Sequence substitutions in a nanobody modelled against translation initiation factor SUI1

The target is a putative eukaryotic translation initiation factor SUI1, a member of a family involved in start codon selection. The site lies toward its C-terminus, where helical segments adjoin the last strand.

Target sequence: MFFGFDTEGIKDPFKQIGSVDNGSSASRIVHIRNHQRNGRKSVTTVQGLEESLDLKKMVRALKKEFSCNGTIIAHAEHGSIIQLQGDKRQDVVKFLEREKLVTPDQIRIHGA

Starting nanobody (VHH): EVQLVESGGGLVQAGGSLRLSCVASGITVSENYLAWYRQPPGNERDWVATILGDYTNYADSVKGRFTVSRDNAKNTLYLQMNSLEPEDTATYYCWDNQNEIWGQGTLVTVSS

Computed backbone of the complex, before any changes:
């Protein structure tokens, strides 16, 4: 297995969103996790979205499109985290990629 | 152990078609966020297509010509490539987001 993405000095528009950032996360990765609450209830968290994004508008759109509850949680170290009712990992990926807010390299889905 | 094995590459005339396969083990193709990437000779690896459940997405350069799909019974991811152009010449890789695992690649050469 190899990762040959860093052999060039040429800027890649696809890679520009994930560029090194000396003031915070160097490569911004959006982490999408499902957390089991009890045997049949879960929540999905979305962590690492850029602070410049209007997260309130985004949560409103997600709630409407996927018919779920959702909120924003402020975290001292991780910034604002979107929380959605249920296992919405697939729906969140679809939304983020369709709206061109992230590229596939910028998403990490955590399974379990 | 997670493994991805690509096949189906070869030499094809411009305007032709080719179908690539990626046989997976250690994961279930119906559940994972999977993608095709390609690396043209002497260039960086580029994203081609993504599949997660029923959601698919494509790079603009291949939209309308390439189709990603899967066969759950064979645990195999496919890339159908139509209307091939010399610029599609590359080594094609499949990728699993959850495990950050790449296949070994399969070479596609499109001659004019």
């Amino acid at each position: 297995m190899f990762f040959g993405f860093d052999t060039e000095g040429i800027k890649d528009p696809f890679k520009q969103i994930g560029s090194v950032d000396n003031g915070s996360s160097a490569s911004r990765i959006v982490h999408i996790r499902n957390h089991q609450r009890n045997g049949r209830k879960s929540v999905t968290t979305v962590q690492g979205l850029e602070e410049s994004l209007d997260l309130k508008k985004m949560v409103r759109a997600l709630k409407k499109e996927f018919s779920c509850n959702g909120t924003i949680i402020a975290h001292a170290e991780h910034g604002s985290i979107i929380q959605l009712q249920g296992d919405k990992r697939q729906d969140v990926v679809k939304f983020l990629e369709r709206e061109k807010l992230v590229t596939p390299d910028q998403i990490r889905i955590h399974g379990a | 152990e997670v493994q991805l094995v690509e096949s189906g590459g070869g030499l094809v005339q411009a305007g032709g078609s080719l179908r690539l396969s990626c046989v997976a083990s250690g994961i279930t193709v119906s559940e994972n966020y999977l993608a095709w990437y390609r690396q043209p000779p002497g260039n960086e690896r580029d994203w081609v297509a993504t599949i997660l459940g029923d959601y698919t997405n494509y790079a603009d350069s291949v939209k309308g010509r390439f189709t990603v799909s899967r066969d759950n019974a064979k645990n195999t991811l496919y890339l159908q490539m139509n209307s091939l152009e010399p610029e599609d010449t590359a080594t094609y890789y499949c990728w699993d987001n959850q495990n950050e695992i790449w296949g070994q690649g399969t070479l596609v050469t499109v001659s004019s």

All structures and outcomes are computed, with the effect of each sequence change inferred from a predicted interface rather than measured. Numbering is sequential along each chain and follows no antibody scheme.

In the starting model, binder Tyr33 (CDR1) lies against target Val93, Pro104, Ile107 and Ile109, and joins Tyr55 and Asn57 (CDR2) in hydrogen bonding to target Glu97. CDR3 meets the target strand, while the framework touches target Pro104 and Phe5. Substitutions always refer to the binder. Each trial is compared with the parent, the best design up to that point, which is initially the starting nanobody.

Trial 1. L52I/G53L/T56L/E100G is predicted to be strongly deleterious. The variant has no reliable docked structure. In the parent, binder Leu52 rests on target Gln90 and Val93, Gly53 grazes target Gln90, and Glu100 forms a salt bridge with target Arg108; Thr56 has no persistent contact. Crowding at position 53 and removal of the charge pair are both possible causes.

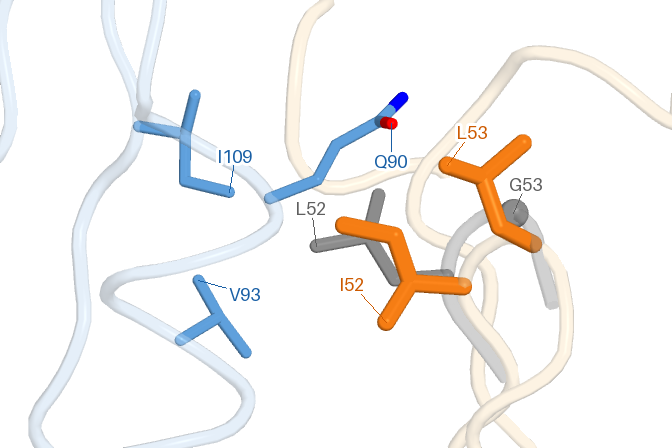
L52I and G53L near target Gln90, Val93 and Ile109, with old side chains in gray, new ones in orange and target residues in blue. Only one of the repeated predictions is pictured each time, with dashes for its possible hydrogen bonds; only those that persist from model to model count as bonds in the text.

Trial 2. For L52V/Y55Q, the predicted effect is neutral, and the parent is retained. Binder Val52 keeps the leucine's contacts, while Gln55 preserves the hydrogen bond to target Glu97 and adds one to the target Lys94 backbone. As the nanobody shifts, its Thr50 replaces Asn57 as a partner of target Glu97, and its Glu31 backbone bonds to target Gln90. These exchanges appear to balance.

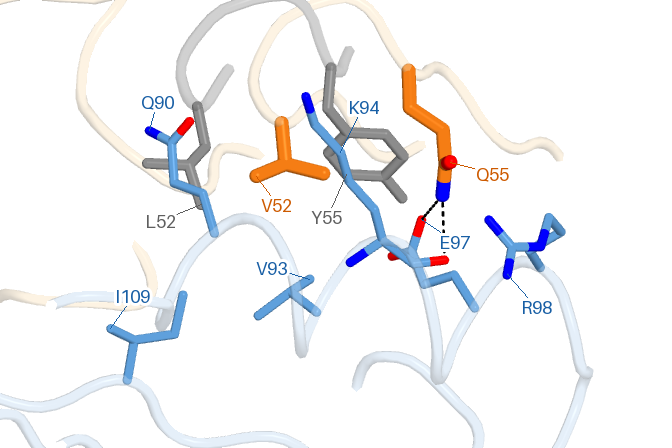
Y55Q and L52V beside target Gln90, Val93, Lys94 and Glu97.

Trial 3. Y55A/N57R is predicted to be deleterious. The pose shifts, and both positions lose their hydrogen bonds to target Glu97. Binder Ala55 touches only target Lys94, and Arg57 lies against the glutamate without forming a salt bridge. A nearby positive charge seems a poor replacement for well-placed donors.

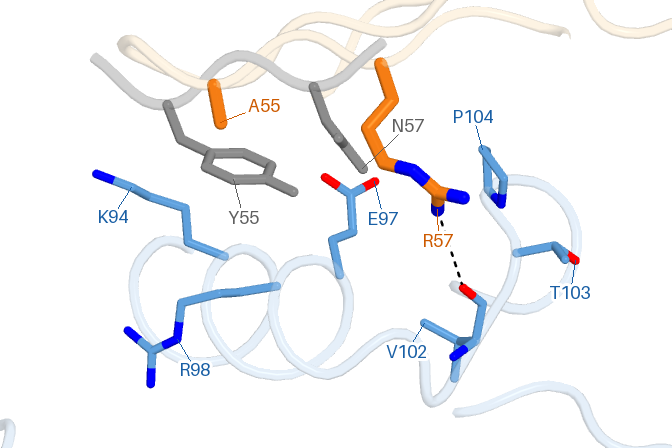
Y55A and N57R with target Lys94, Glu97 and Pro104.

Trial 4. N32Y/L52F is predicted to be beneficial and becomes the parent. Binder Phe52 extends the leucine's contacts with target Gln90 and Val93 to include Arg89 and Ile109, although the adjusted pose separates binder Tyr33 from target Ile107. Position 32 has no persistent contact before or after. Broader nonpolar coverage by the phenyl ring is the likelier explanation, but neither substitution is tested alone.

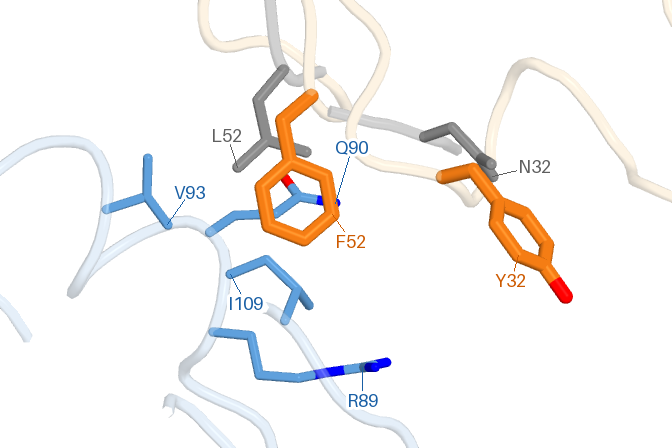
L52F and N32Y with target Arg89, Gln90, Val93 and Ile109.

Trial 5. With G53T/Y55M/Q98I, the prediction is strongly deleterious. No dependable pose emerges. Methionine cannot reproduce the hydrogen bond from binder Tyr55 to target Glu97, threonine adds bulk near target Gln90, and isoleucine replaces the glutamine lying on target Ile109. Their contributions cannot be separated.

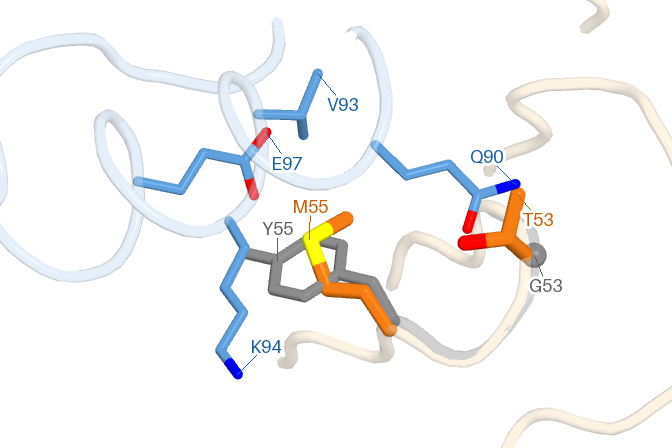
Y55M and G53T overlaid on the parent's pose, near target Gln90, Lys94 and Glu97.

Trial 6. T28D/E31D/Q98N/E100Q is predicted to be beneficial and is carried forward. Binder Asn98 stays on target Ile109 and gains a hydrogen bond from its own backbone to target Arg108. Gln100 still lies against that arginine but gives up the salt bridge, and positions 28 and 31 have no lasting contact in either design. The new bond may compensate, though the contacts explain the net gain only partly.

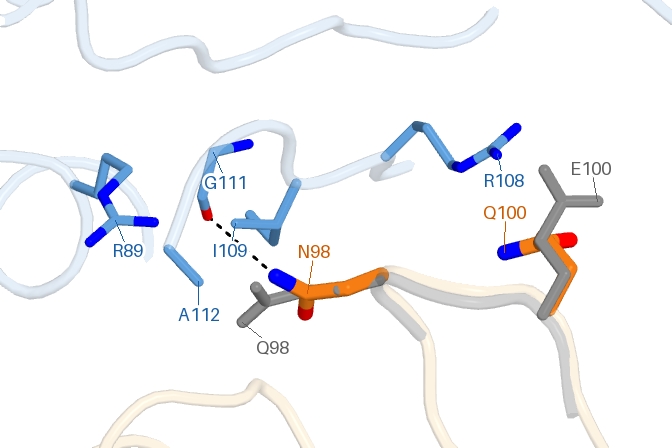
Q98N and E100Q beside target Arg108 and Ile109.

Trial 7. The predicted effect of F52L/G53L/T56L/Q100G is strongly deleterious. The complex cannot be modelled with confidence. The substitutions remove the ring spanning target Arg89 to Ile109 and the side chain resting on target Arg108. Leucine is tolerated at position 52 in the starting design, so suspicion falls mainly on Leu53, Leu56 and Gly100, all shared with trial 1.

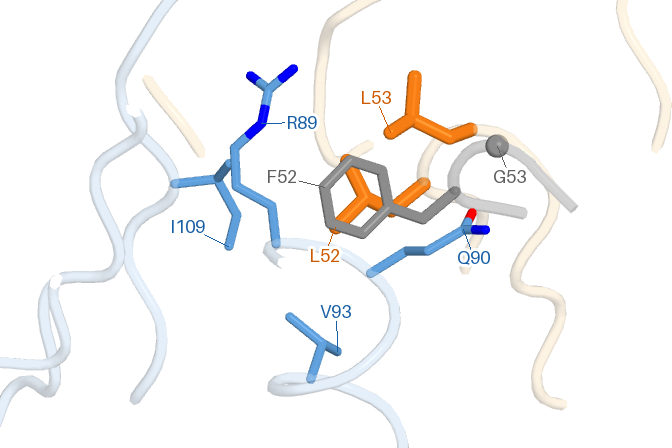
F52L and G53L near target Arg89, Gln90, Val93 and Ile109.

Trial 8. Y33R/F52Y/N97V is predicted to be strongly deleterious, leaving no credible pose. Arginine puts a charge where binder Tyr33 covers target Val93 and Ile109, and Tyr52 adds a hydroxyl by the same patch. Valine cannot supply the side-chain hydrogen bonds that binder Asn97 makes to the backbone of target Ile107 and Ile109.

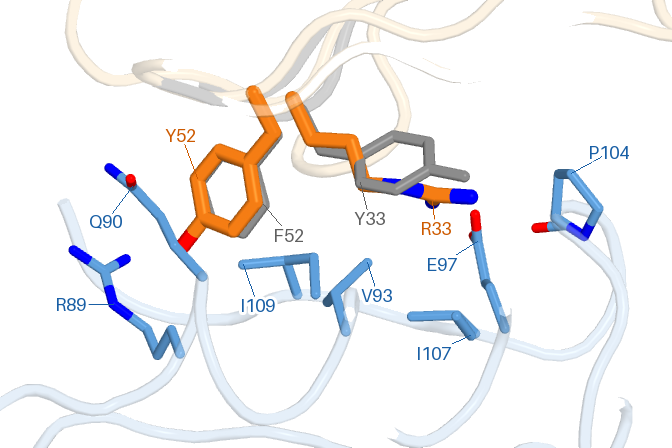
Y33R and F52Y overlaid on the parent's pose, with target Val93, Glu97, Ile107 and Ile109.

Trial 9. For T50M/Y55E/W95I/N97E, the predicted outcome is strongly deleterious. Placement of the nanobody becomes uncertain. Glutamate at binder position 55 could repel target Glu97, which the tyrosine hydrogen bonds, and at binder position 97 it lacks the amide donor suited to the target strand. The replaced Thr50 and Trp95 only brush target Pro104.

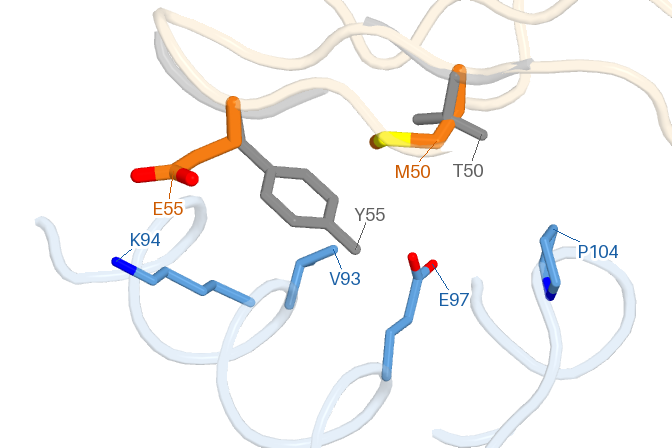
Y55E and T50M overlaid on the parent's pose, near target Lys94, Glu97 and Pro104.

Trial 10. F52V/D54P/N57E is predicted to be strongly deleterious. No reliable complex is obtained. Valine, though tolerated in trial 2, offers less surface than binder Phe52. Proline may distort the loop where the binder Asp54 backbone bonds to target Gln90, and Glu57 replaces a donor to target Glu97 with a like charge.

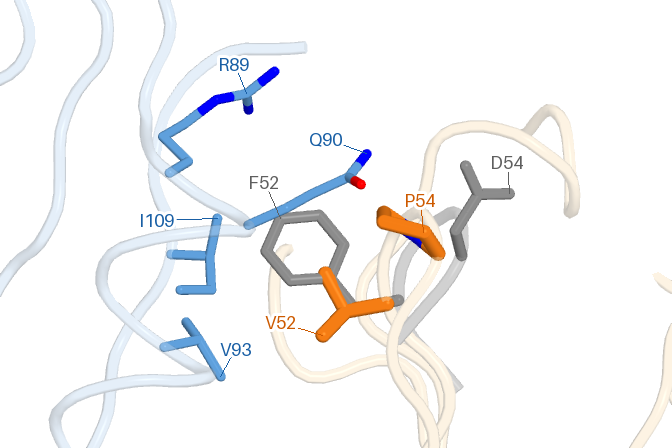
F52V and D54P overlaid on the parent's pose, beside target Gln90, Val93 and Ile109.

Trial 11. The combination Y33R/F52L/N98D is predicted to be strongly deleterious and yields no trustworthy pose. Both binder rings covering target Val93 and Ile109 are removed, along with the tyrosine hydroxyl that bonds to target Glu97, plausibly undermining the nonpolar center of the interface. The effect of aspartate in place of binder Asn98, beside the target strand, is unresolved.

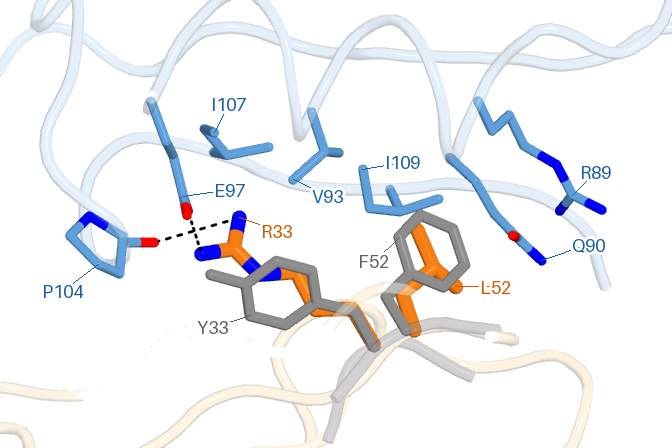
Y33R and F52L with target Val93, Glu97 and Ile109.

Trial 12. D54N/N57F/N97T/N98L gives a strongly deleterious prediction. The docking is again unreliable. Phenylalanine cannot replace the hydrogen bond from binder Asn57 to target Glu97, and threonine may be too short to reach the target backbone as binder Asn97 does. Positions 54 and 98 hydrogen bond through their backbones in the parent, making those substitutions harder to interpret.

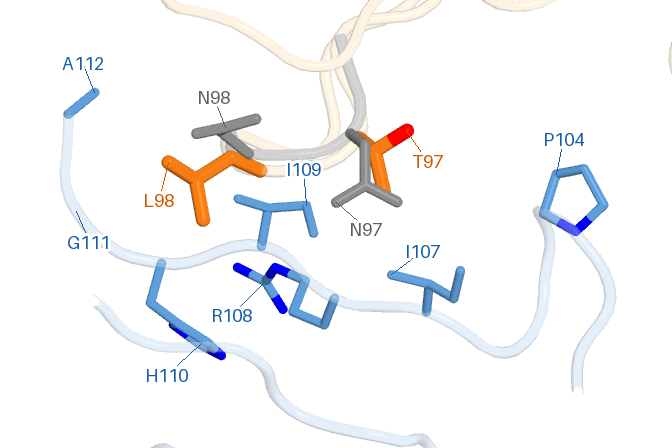
N98L and N97T overlaid on the parent's pose, along target Ile107, Arg108 and Ile109.

Trial 13. Y33L/F52I/W95M/N98K is predicted to be strongly deleterious, and no binding mode is well supported. Aliphatic side chains replace the binder rings over target Val93, Ile109 and Pro104, and Lys98 brings a positive charge near target Arg108. Hydrophobicity alone may be insufficient without aromatic shape and the Tyr33 hydroxyl.

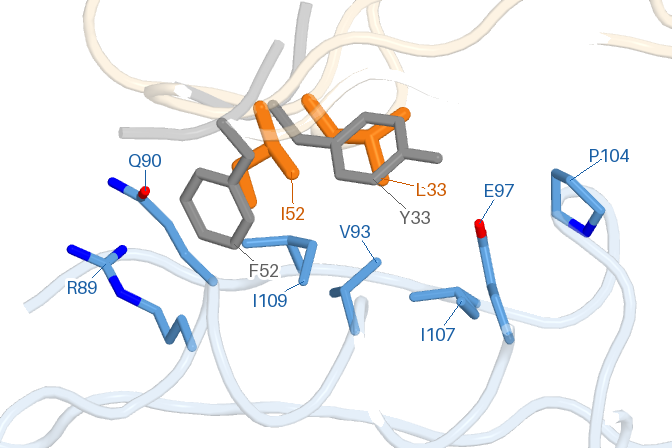
F52I and Y33L near target Val93, Glu97, Pro104 and Ile109.

Trial 14. For W95Q/Q100W, the predicted effect is strongly deleterious. Binder Trp100 lies on target Arg108 as the glutamine did, but Gln95 loses the tryptophan's light contact with target Pro104. Framework Tyr37 also loses its hydrogen bond to target Asp105. These changes seem small for so large an effect; Trp95 may help support neighboring binder residues.

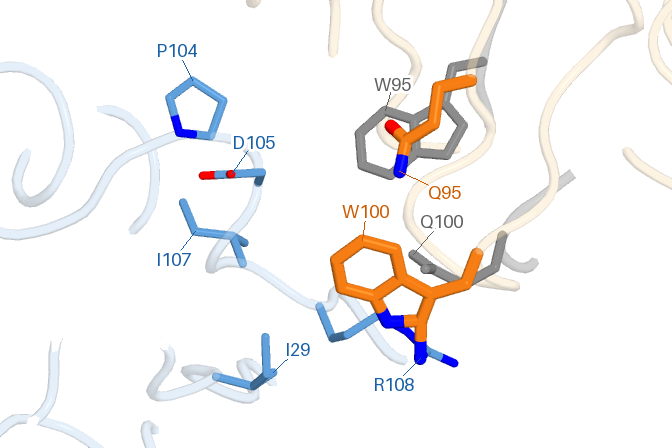
Q100W and W95Q with target Pro104, Asp105 and Arg108.

Trial 15. Y32F/F52S/N57L is predicted to be strongly deleterious. The nanobody has no dependable placement. Serine is too small and polar to cover target Val93 and Ile109 as binder Phe52 does, and leucine cannot maintain the bond from binder Asn57 to target Glu97. Either seems a likelier cause than the conservative change at Tyr32, which has no persistent contact in the parent.

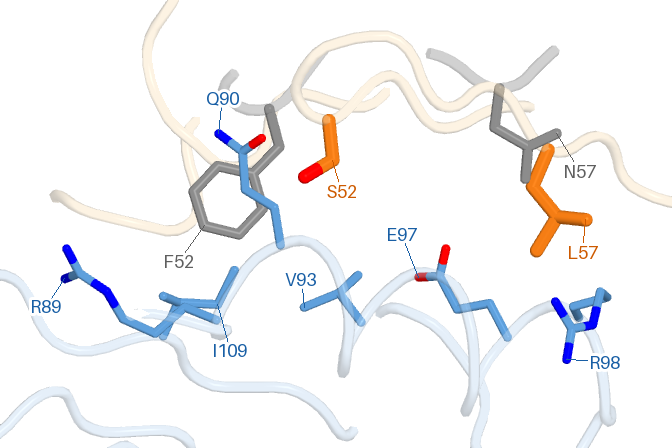
F52S and N57L beside target Gln90, Val93, Glu97 and Ile109.

Trial 16. With D31Q/Y32G/G53P/N97D, the prediction is strongly deleterious, and the pose is unresolved. Binder Asp31 and Tyr32 have no stable target contacts, but Gly32 and Pro53 could alter their loops. Aspartate keeps the shape of binder Asn97 while lacking its side-chain NH2, a natural partner for backbone carbonyls in the target strand.

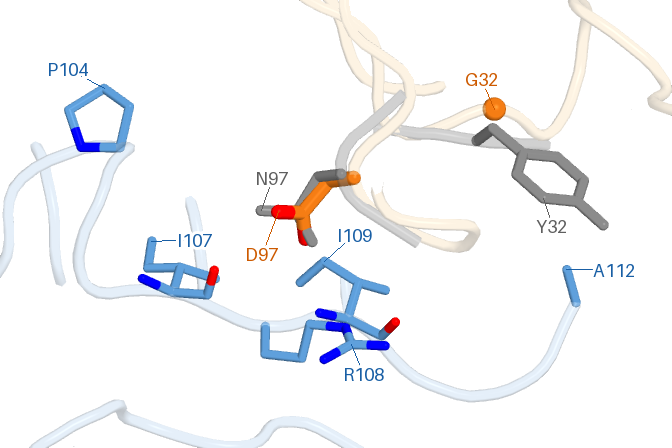
N97D and Y32G overlaid on the parent's pose, with target Ile107, Arg108 and Ile109.

Trial 17. D31E/N98E/Q100E is predicted to be beneficial and replaces the parent. Binder Glu98 gives up the asparagine's backbone bond to target Arg108 but stays on Ile109, reaches His110 and hydrogen bonds to the backbone of Gly111 and Ala112. Binder Glu100 restores the salt bridge with target Arg108, and Glu31 just reaches target Ala112. Fuller engagement of the target's C-terminus and the recovered charge pair may both contribute.

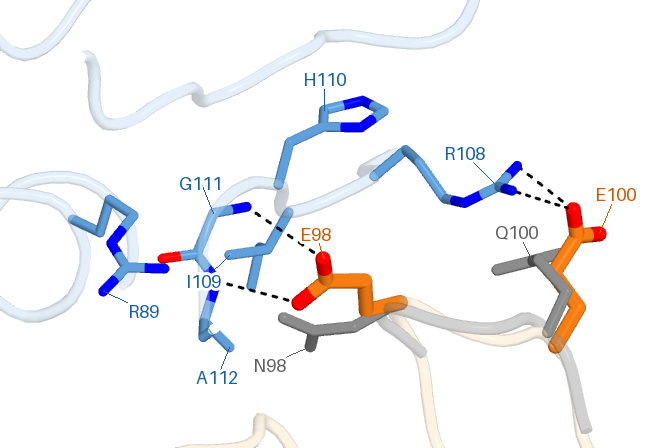
N98E and Q100E along target Arg108, Ile109, His110, Gly111 and Ala112.

The trial 17 design is the best overall, with a confidently modelled interface that is predicted to be far better than the starting one. Positions 31 and 100 have returned to glutamate, leaving T28D/N32Y/L52F/Q98E as the net change.

Final nanobody: EVQLVESGGGLVQAGGSLRLSCVASGIDVSEYYLAWYRQPPGNERDWVATIFGDYTNYADSVKGRFTVSRDNAKNTLYLQMNSLEPEDTATYYCWDNENEIWGQGTLVTVSS

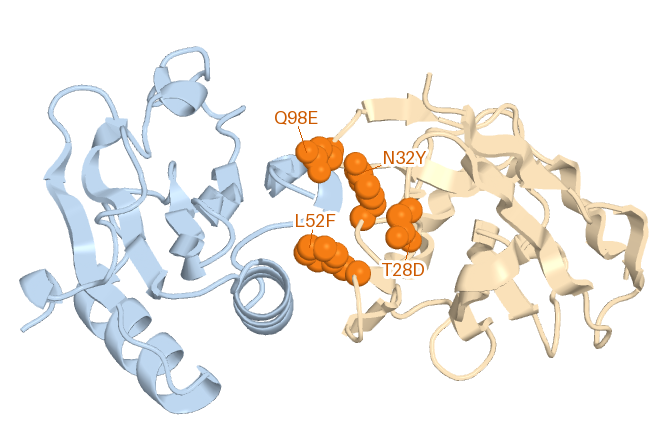
The final complex, with the target in pale blue, the binder in pale orange and side chains that differ from the start as orange spheres.

The predictions favor aromatic cover for target Val93 and Ile109, supplied by binder Tyr33 and Phe52, with Trp47 and Trp95 against target Pro104. Target Glu97 is best met by neutral hydrogen-bond donors, here binder Tyr33, Tyr55 and Asn57, although Gln55 is tolerated alongside Val52. Along the target strand, the models favor binder Asn97 for the Ile107 and Ile109 backbone, Glu98 for the terminal Gly111 and Ala112, and Glu100 opposite Arg108.

The predictions disfavor acidic or purely nonpolar replacements for the donors around target Glu97, and every variant that replaces binder Tyr33, Gly53, Trp95 or Asn97 is strongly deleterious in the models. Because substitutions are always made together, these preferences describe combinations more securely than individual residues.